Mutating a helical minibinder against a cyanobacterial chagasin domain

The starting design was a 74-residue minibinder with three helices, the first two of which lay against strands and neighbouring loops of the target, a proteinase inhibitor I42 chagasin domain-containing protein from Cyanophyceae. All structures and effects on binding described here came from a prediction model, not from laboratory measurements.

Target sequence: MSEVTLSQLNNGQVVTLKRGQILILSLEENSTTGYRWSKPTLNTQVLQLKTDELKLANNAGIGSGGQRVFTFQANNLGQVKLQLKNFREWTGEQSTIESFEVTVLVI

Starting design: QEEEEEYDDVSVDEVIQILEQVAETITEQIFLQAYESIMEEVNFSPSARRRLRRARRRLLRRMRRRRRRRRRRQ

Structure prediction before any mutation:
Amino acid sequence: MSEVTLSQLNNGQVVTLKRGQILILSLEENSTTGYRWSKPTLNTQVLQLKTDELKLANNAGIGSGGQRVFTFQANNLGQVKLQLKNFREWTGEQSTIESFEVTVLVI
Amino acid sequence: QEEEEEYDDVSVDEVIQILEQVAETITEQIFLQAYESIMEEVNFSPSARRRLRRARRRLLRRMRRRRRRRRRRQ
């Protein structure tokens, strides 16, 4: 089972997966400032979120952050737009400082 | 039989359905990226490639015609 890894560099791109592949999305996040990547809203029939983990940086100074790592499984034929926003959780989406999107095709 | 398949076992009809959905919802540039991404990922037979090229041309014409109609009506 092969894996495909994406980062912020893939913002706005189209990615094709075969059924059974795993998609790994790693995004920079500085959660000590209250900003957090939202969980994506998706069609779970096509692409299913499996894990959501924060991997912290070795340097834990003020303003230090890490990588928010999502894994997804490609389950069924279809198209999904994977969209996430980085915003302060208590303020809501109006505080978004960064957005990520990619079009995922599962074949 | 452990021979490498010359071609992947992917339904051309289903791929065309996905391309139709993309053509309805996304820009021409993203549609072309979707087409290229699929063609790179799947090793289609020559006849399947011909079908997909025809579908690409048909869908591009439809997208461009739809865009022209919107501009005229505005």

On binder helix 1, Glu14 and Ile18 rested against target Leu77, and Val22 made a backbone hydrogen bond to target Gln79. On helix 2, Gln33 lay against target Val14, Ser37 hydrogen-bonded to target Thr16, Ile38 met target Leu105, and Glu41 touched target Thr16 and Lys18. From the binder's loops, Asp8 formed a salt bridge with target Lys18 and Val42 contacted target Ile107. Each mutant was built on, and compared with, the best design at that point, called the incumbent.

1. E14D shortened the helix 1 glutamate that rested against target Leu77. The mutant outperformed the starting design in silico and became the incumbent. Asp14 kept the leucine contact and added a salt bridge with target Arg19, while binder Val10 came into contact with target Ile107. The charge was unchanged, so the benefit probably came from geometry, with the shorter side chain placing its carboxylate where the arginine could pair with it.

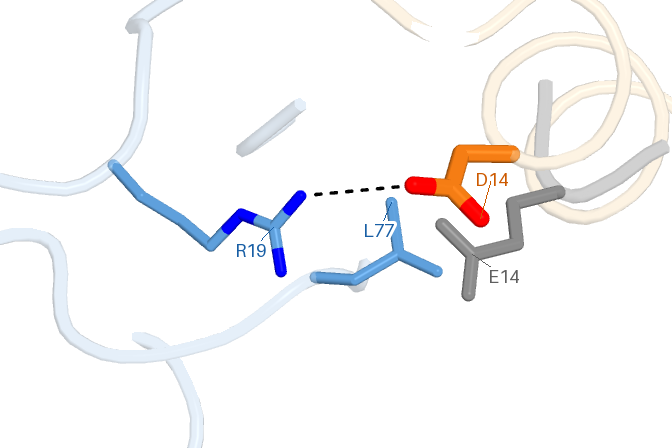
E14D is shown with the old side chain in gray, the new one in orange, and target Arg19 and Leu77 in blue. The close-ups each come from a single predicted structure, whose polar contacts are dashed; some don't hold up in repeat predictions, and the text doesn't count them.

2. A34D put a carboxylate on helix 2, where alanine had only grazed target Val14 and Leu105. The result was a large predicted loss, and Ala34 stayed. The mutant could not be placed on the target with confidence, so its contacts were unknown. A likely explanation is that aspartate would have to shed water in a cramped, nonpolar spot, with no partner to compensate.

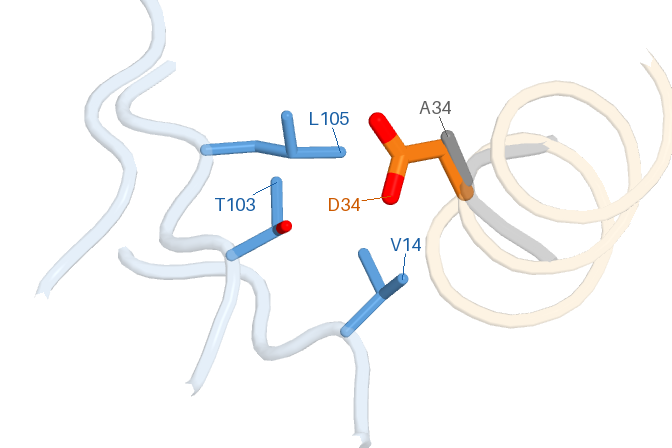
A34D is laid onto the earlier design's pose, beside target Val14, Thr103 and Leu105.

3. I18V trimmed a carbon from the helix 1 residue that sat against target Leu77 and Gly78. This was predicted to stabilize the complex and was carried forward. Val18 kept those neighbours and also reached target Leu105 and Ile107. Binder Gln17, Val22 and Ile38 gained contacts with target Leu77, Gln79 and Ile107, respectively. That a smaller residue touched more of the target suggests it let the helix settle closer to this hydrophobic patch.

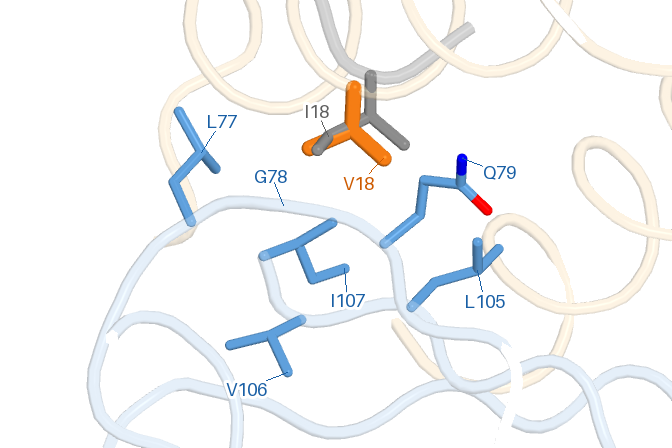
I18V appears among target Leu77, Gly78, Leu105 and Ile107.

4. I26N+Q33M changed a loop isoleucine that brushed target Gln79 and the helix 2 glutamine lying against target Val14. The double mutant was superior by the score and took over as incumbent. Asn26 hydrogen-bonded to target Gln79, binder Gln21 gained a backbone hydrogen bond to the same residue, and Met33 covered target Gln13 as well as Val14. Each change plausibly improved the chemical match, amide to amide and nonpolar to nonpolar, but neither was tested alone, so the credit belongs to the pair.

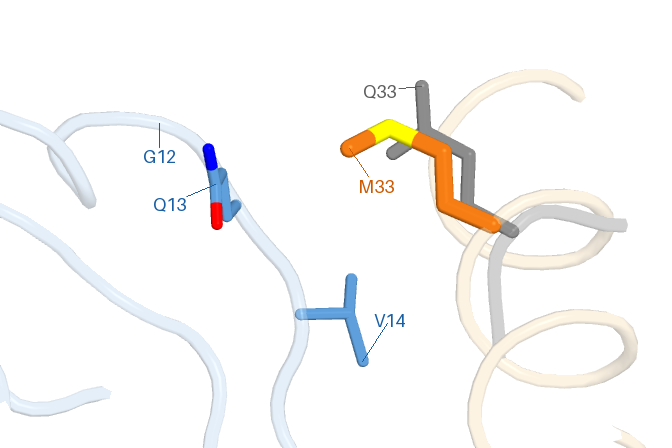
Q33M is shown beside target Gly12, Gln13 and Val14.

5. Q21S+I38V shortened binder Gln21, which made a backbone hydrogen bond to target Gln79, and binder Ile38, which contacted target Thr16, Leu105 and Ile107. The pair was predicted to be tolerated, without a gain, and was not kept. Ser21 retained the backbone bond and added a hydrogen bond of its own to the glutamine, whereas Val38 only skimmed its former partners. A small benefit and a small cost may have cancelled, or both may have been negligible.

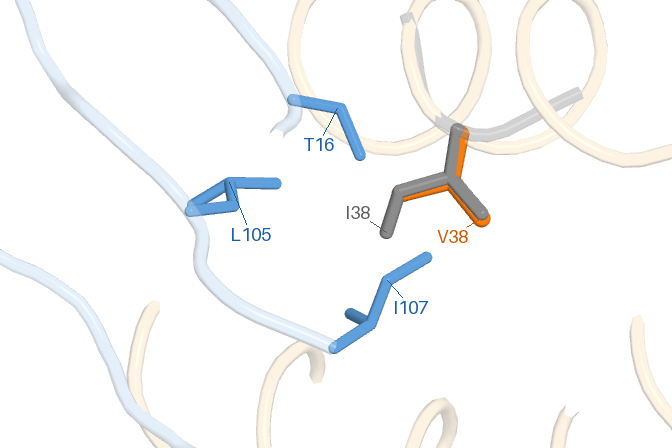
I38V is drawn with target Thr16, Leu105 and Ile107.

6. Q17R introduced a positive charge where a helix 1 glutamine leaned on target Leu77. By the score the mutant was about level with the incumbent, which remained in place. Arg17 leaned on the same leucine. Both side chains have a nonpolar stem that could supply this contact, and the added charge found no evident partner.

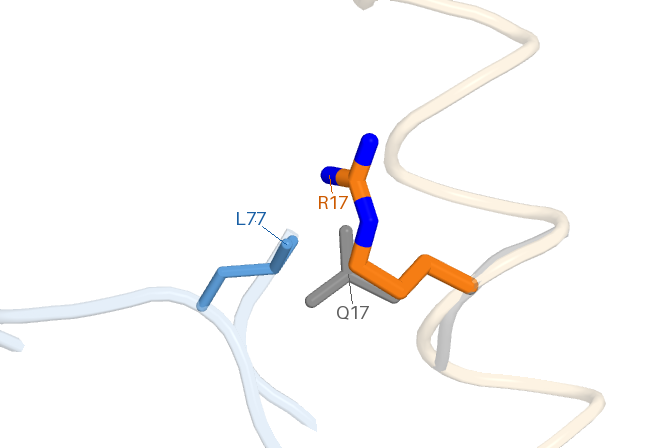
Q17R is shown next to target Leu77.

7. R66L replaced a helix 3 arginine that had no lasting contact with the target. Predicted binding was essentially unchanged, and Arg66 was retained. Leucine did not engage the target either, presumably because the position lay too far from the interface for its chemistry to matter.

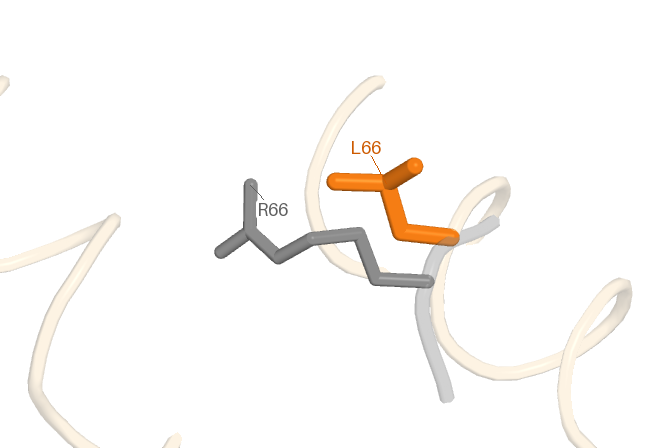
R66L is shown with no target residue near enough to draw.

8. D14E+I38M restored glutamate where binder Asp14 paired with target Arg19 and touched Leu77, and replaced binder Ile38, the neighbour of target Thr16, Leu105 and Ile107. This mutant underperformed in silico and was dropped. Glu14 kept only the leucine contact, while Met38 touched target Ile107 and made a backbone hydrogen bond to target Thr16. Binder Asp8 lost its salt bridge with target Lys18, and binder Val18 lost target Leu105 and Ile107, although binder Val42 picked up the latter. Given the first mutant, the reversion probably contributed, but the methionine's share could not be separated.

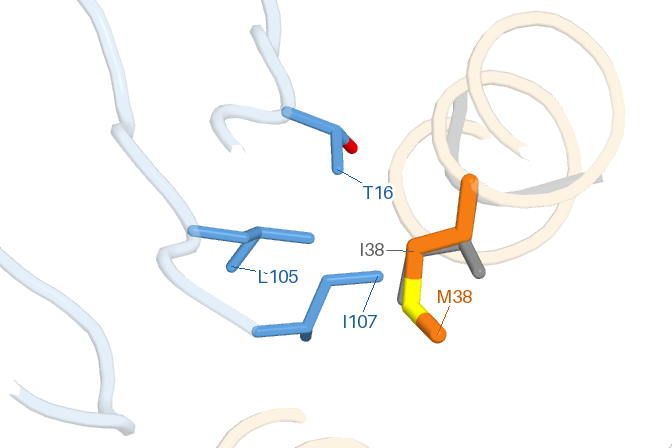
I38M appears beside target Thr16, Leu105 and Ile107.

9. A34V+I38P altered successive turns of helix 2, where Ala34 lightly touched target Val14 and Leu105, and Ile38 rested on target Thr16, Leu105 and Ile107. The combination was predicted to be severely damaging and was discarded. No reliable arrangement of the complex emerged. Proline lacks the backbone NH that a helix uses for hydrogen bonding, and valine may have been too bulky for the alanine's space. Either or both could have been responsible.

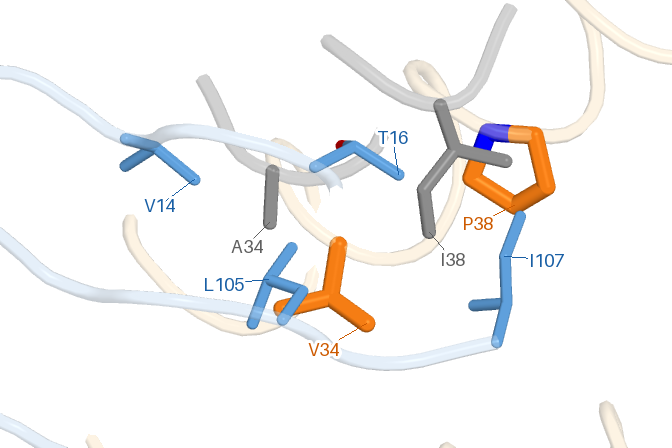
A34V+I38P is shown with target Val14, Thr16, Leu105 and Ile107.

10. I38V, this time alone, shortened the binder isoleucine that spanned target Thr16, Leu105 and Ile107. There was no appreciable predicted gain or loss, so the incumbent stood. Val38 kept a clear contact only with the threonine. The isoleucine's extra reach was apparently dispensable, which also suggested that Q21S had done little in the fifth mutant.

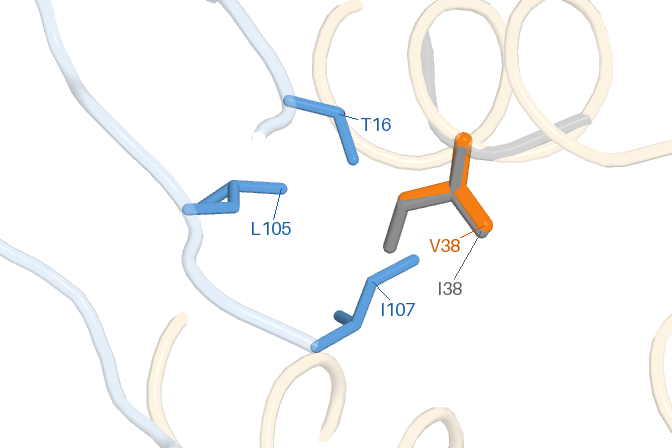
I38V is seen alongside target Thr16, Leu105 and Ile107.

11. V18L enlarged the binder valine nestled among target Leu77, Gly78, Leu105 and Ile107. It roughly matched the incumbent in silico and was not adopted. Leu18 contacted target Leu77, Gly78 and Gln79, and binder Ile30 gained a contact with target Val14. Binder Asp14 lost its salt bridge, while binder Val15 and Ser37 lost their packing against target Ile107 and Val14, respectively. The leucine seems to have traded one set of contacts for another of similar worth.

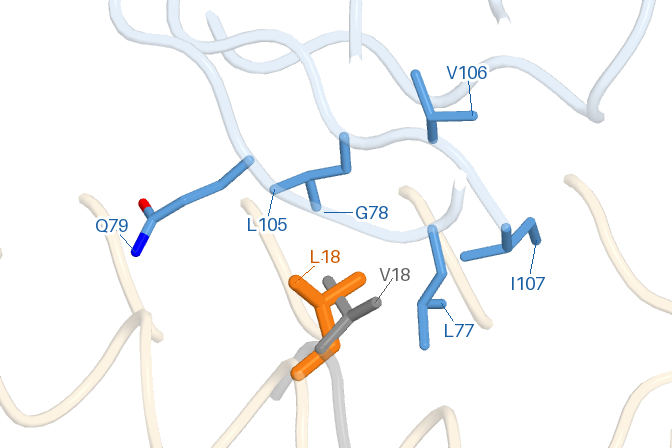
V18L is drawn among target Leu77, Gly78, Gln79, Leu105 and Ile107.

12. Q21S+E24A changed two helix 1 residues: Gln21, with its backbone hydrogen bond to target Gln79, and Glu24, which had no persistent target partner. The mutant was neither superior nor inferior by the score, and both mutations were left behind. Ser21 again added a hydrogen bond to target Gln79, Ala24 stayed out of the interface, and binder Ile30 met target Val14. The extra bond may have been worth little because it replaced similar bonds to water.

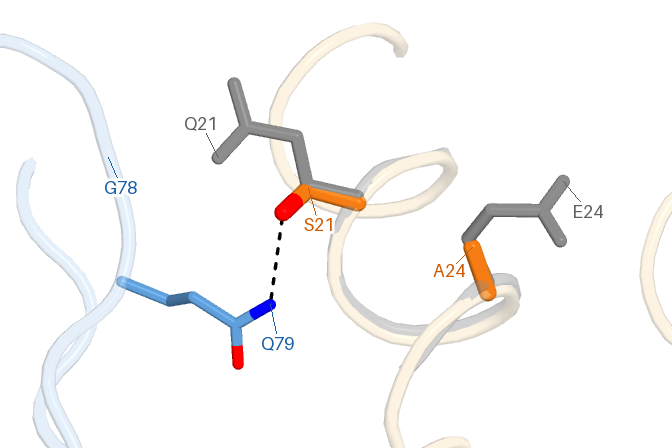
Q21S+E24A is shown with target Gly78 and Gln79.

13. S37I removed the hydroxyl of a helix 2 serine that touched target Val14 and hydrogen-bonded to the backbone of target Val14 and Thr16, as well as to the threonine's side chain. It was predicted to destabilize the complex greatly, and Ser37 stayed. Ile37 kept only the nonpolar contact with the valine. Binder Met33 also lost target Gln13, and binder Ile38 and Glu41 lost target Thr16. The bulkier residue probably pushed the helix away while leaving the strand's polar groups without their partner.

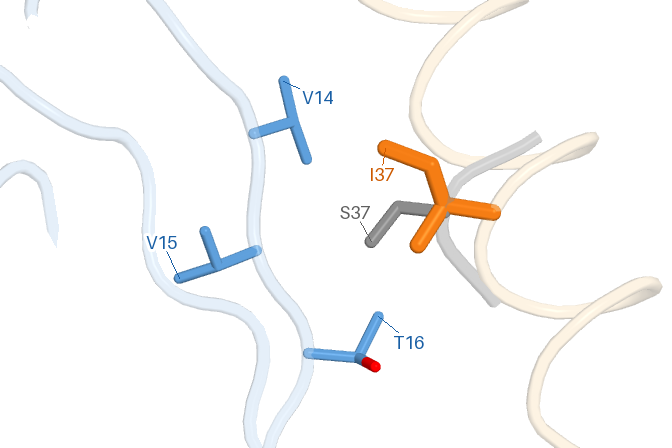
S37I appears next to target Val14, Val15 and Thr16.

14. Q17N shortened the binder amide side chain that leaned on target Leu77. The change was predicted to be tolerated but offered no advantage, and Gln17 remained. Asn17 no longer made a consistent contact with the target, which implied that this particular touch on the leucine contributed little.

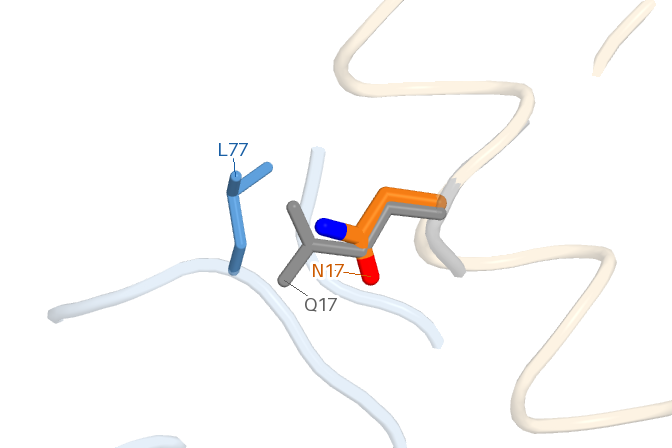
Q17N is drawn beside target Leu77.

15. I30L moved the branch point of a helix 2 side chain that only just reached target Val14 and Thr103. The predicted effect was neutral, and the incumbent was unchanged. Leu30 sat more firmly against the valine, but the added contact was presumably too modest to matter.

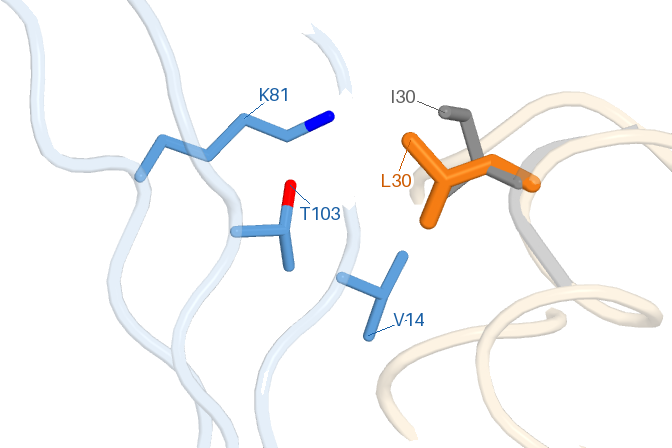
I30L is shown near target Val14, Lys81 and Thr103.

16. V18W+V42W put tryptophans in place of binder Val18, which contacted target Leu77, Gly78, Leu105 and Ile107, and binder Val42, which grazed target Lys18 and Ile107. The mutant was inferior by the score and was set aside. The binder shifted on the target. Trp18 touched target Leu77, Gly78 and Ile107 and hydrogen-bonded to the glycine's backbone, while Trp42 lay against target Arg19, Leu77 and Ile107. Binder Asp14 lost both its partners, binder Asp8 switched from target Lys18 to Arg19, and binder Ile30 and Glu41 gained target Val14 and Lys18, respectively. The added bulk likely forced a poorer fit despite the new contacts, though neither tryptophan could be blamed individually.

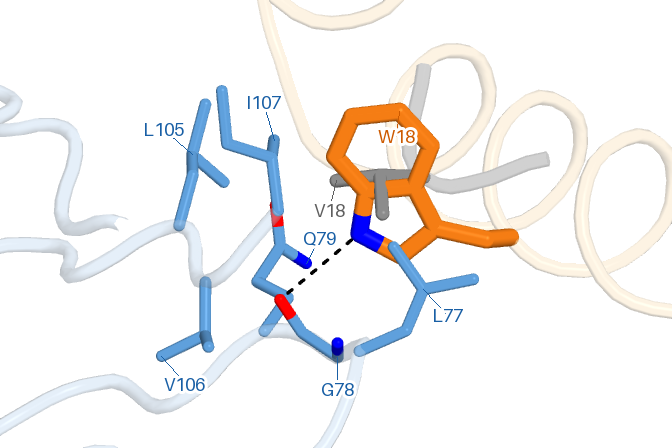
V18W is seen among target Leu77, Gly78, Leu105 and Ile107.

17. T25D placed a charge at the end of helix 1, where threonine hydrogen-bonded to target Gln79. In silico it performed much like the incumbent and was not retained. Aspartate also bonded to the glutamine, probably because a carboxylate, like a hydroxyl, can accept a hydrogen bond from an amide.

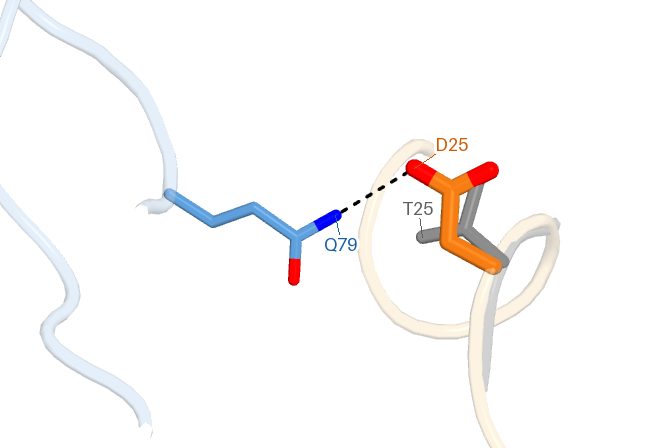
T25D is shown with target Gln79.

18. T25S removed the methyl group from the same threonine, the hydrogen-bond partner of target Gln79. This brought no notable predicted change, and Thr25 stayed. Serine preserved the bond, suggesting that a polar oxygen sufficed and the methyl added little.

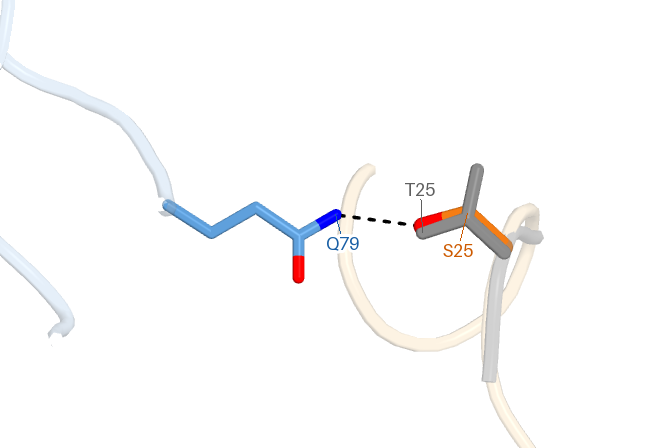
T25S appears beside target Gln79.

19. Q17R+I38V combined mutations of binder Gln17, which leaned on target Leu77, and binder Ile38, which contacted target Thr16, Leu105 and Ile107. The pair was about equal to the incumbent by the score and did not replace it. Both new side chains made only glancing contact with those partners. As with the single mutants, the rest of the interface seemed able to hold the binder when these positions loosened.

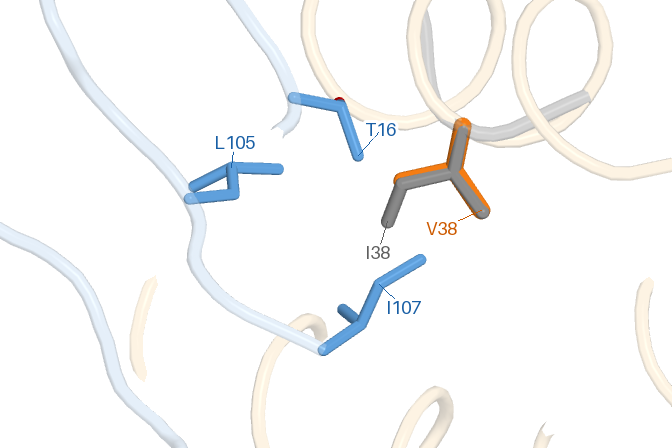
I38V is pictured near target Thr16, Leu105 and Ile107.

The best design overall was the fourth mutant, carrying E14D+I18V+I26N+Q33M. It far outperformed the starting design in silico, and its interface was predicted with confidence.

Final design: QEEEEEYDDVSVDDVIQVLEQVAETNTEQIFLMAYESIMEEVNFSPSARRRLRRARRRLLRRMRRRRRRRRRRQ

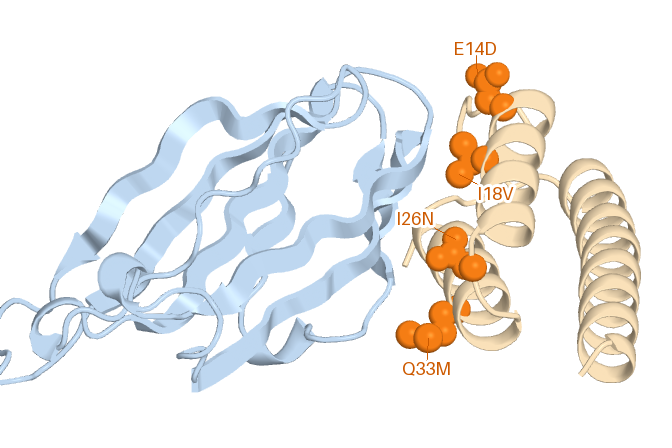
The final complex is shown with the target in pale blue, the binder in pale orange, and side chains that differ from the start as orange spheres.

For this target, the predictions favored a close fit by modestly sized side chains. On helix 1, that meant aspartate at position 14 to pair with target Arg19, and a compact aliphatic residue at 18 against target Leu77, Gly78, Leu105 and Ile107. Valine outperformed isoleucine there and leucine matched valine, so shape appeared to matter more than size alone. Polar residues at binder positions 25 and 26 served target Gln79, with threonine, serine and aspartate interchangeable at 25. Asn26 was favored together with Met33, which covered target Gln13 and Val14.

On helix 2, the predictions favored serine at 37, small and able to hydrogen-bond to the target strand at Val14 and Thr16, flanked by alanine at 34 and isoleucine or valine at 38. Binder positions 17, 21, 24, 30 and 66 accepted the substitutions tried without benefit. The changes to avoid, by these predictions, were a negative charge at 34, a bulky nonpolar residue at 37, valine at 34 combined with proline at 38, glutamate at 14 combined with methionine at 38, and paired tryptophans at 18 and 42.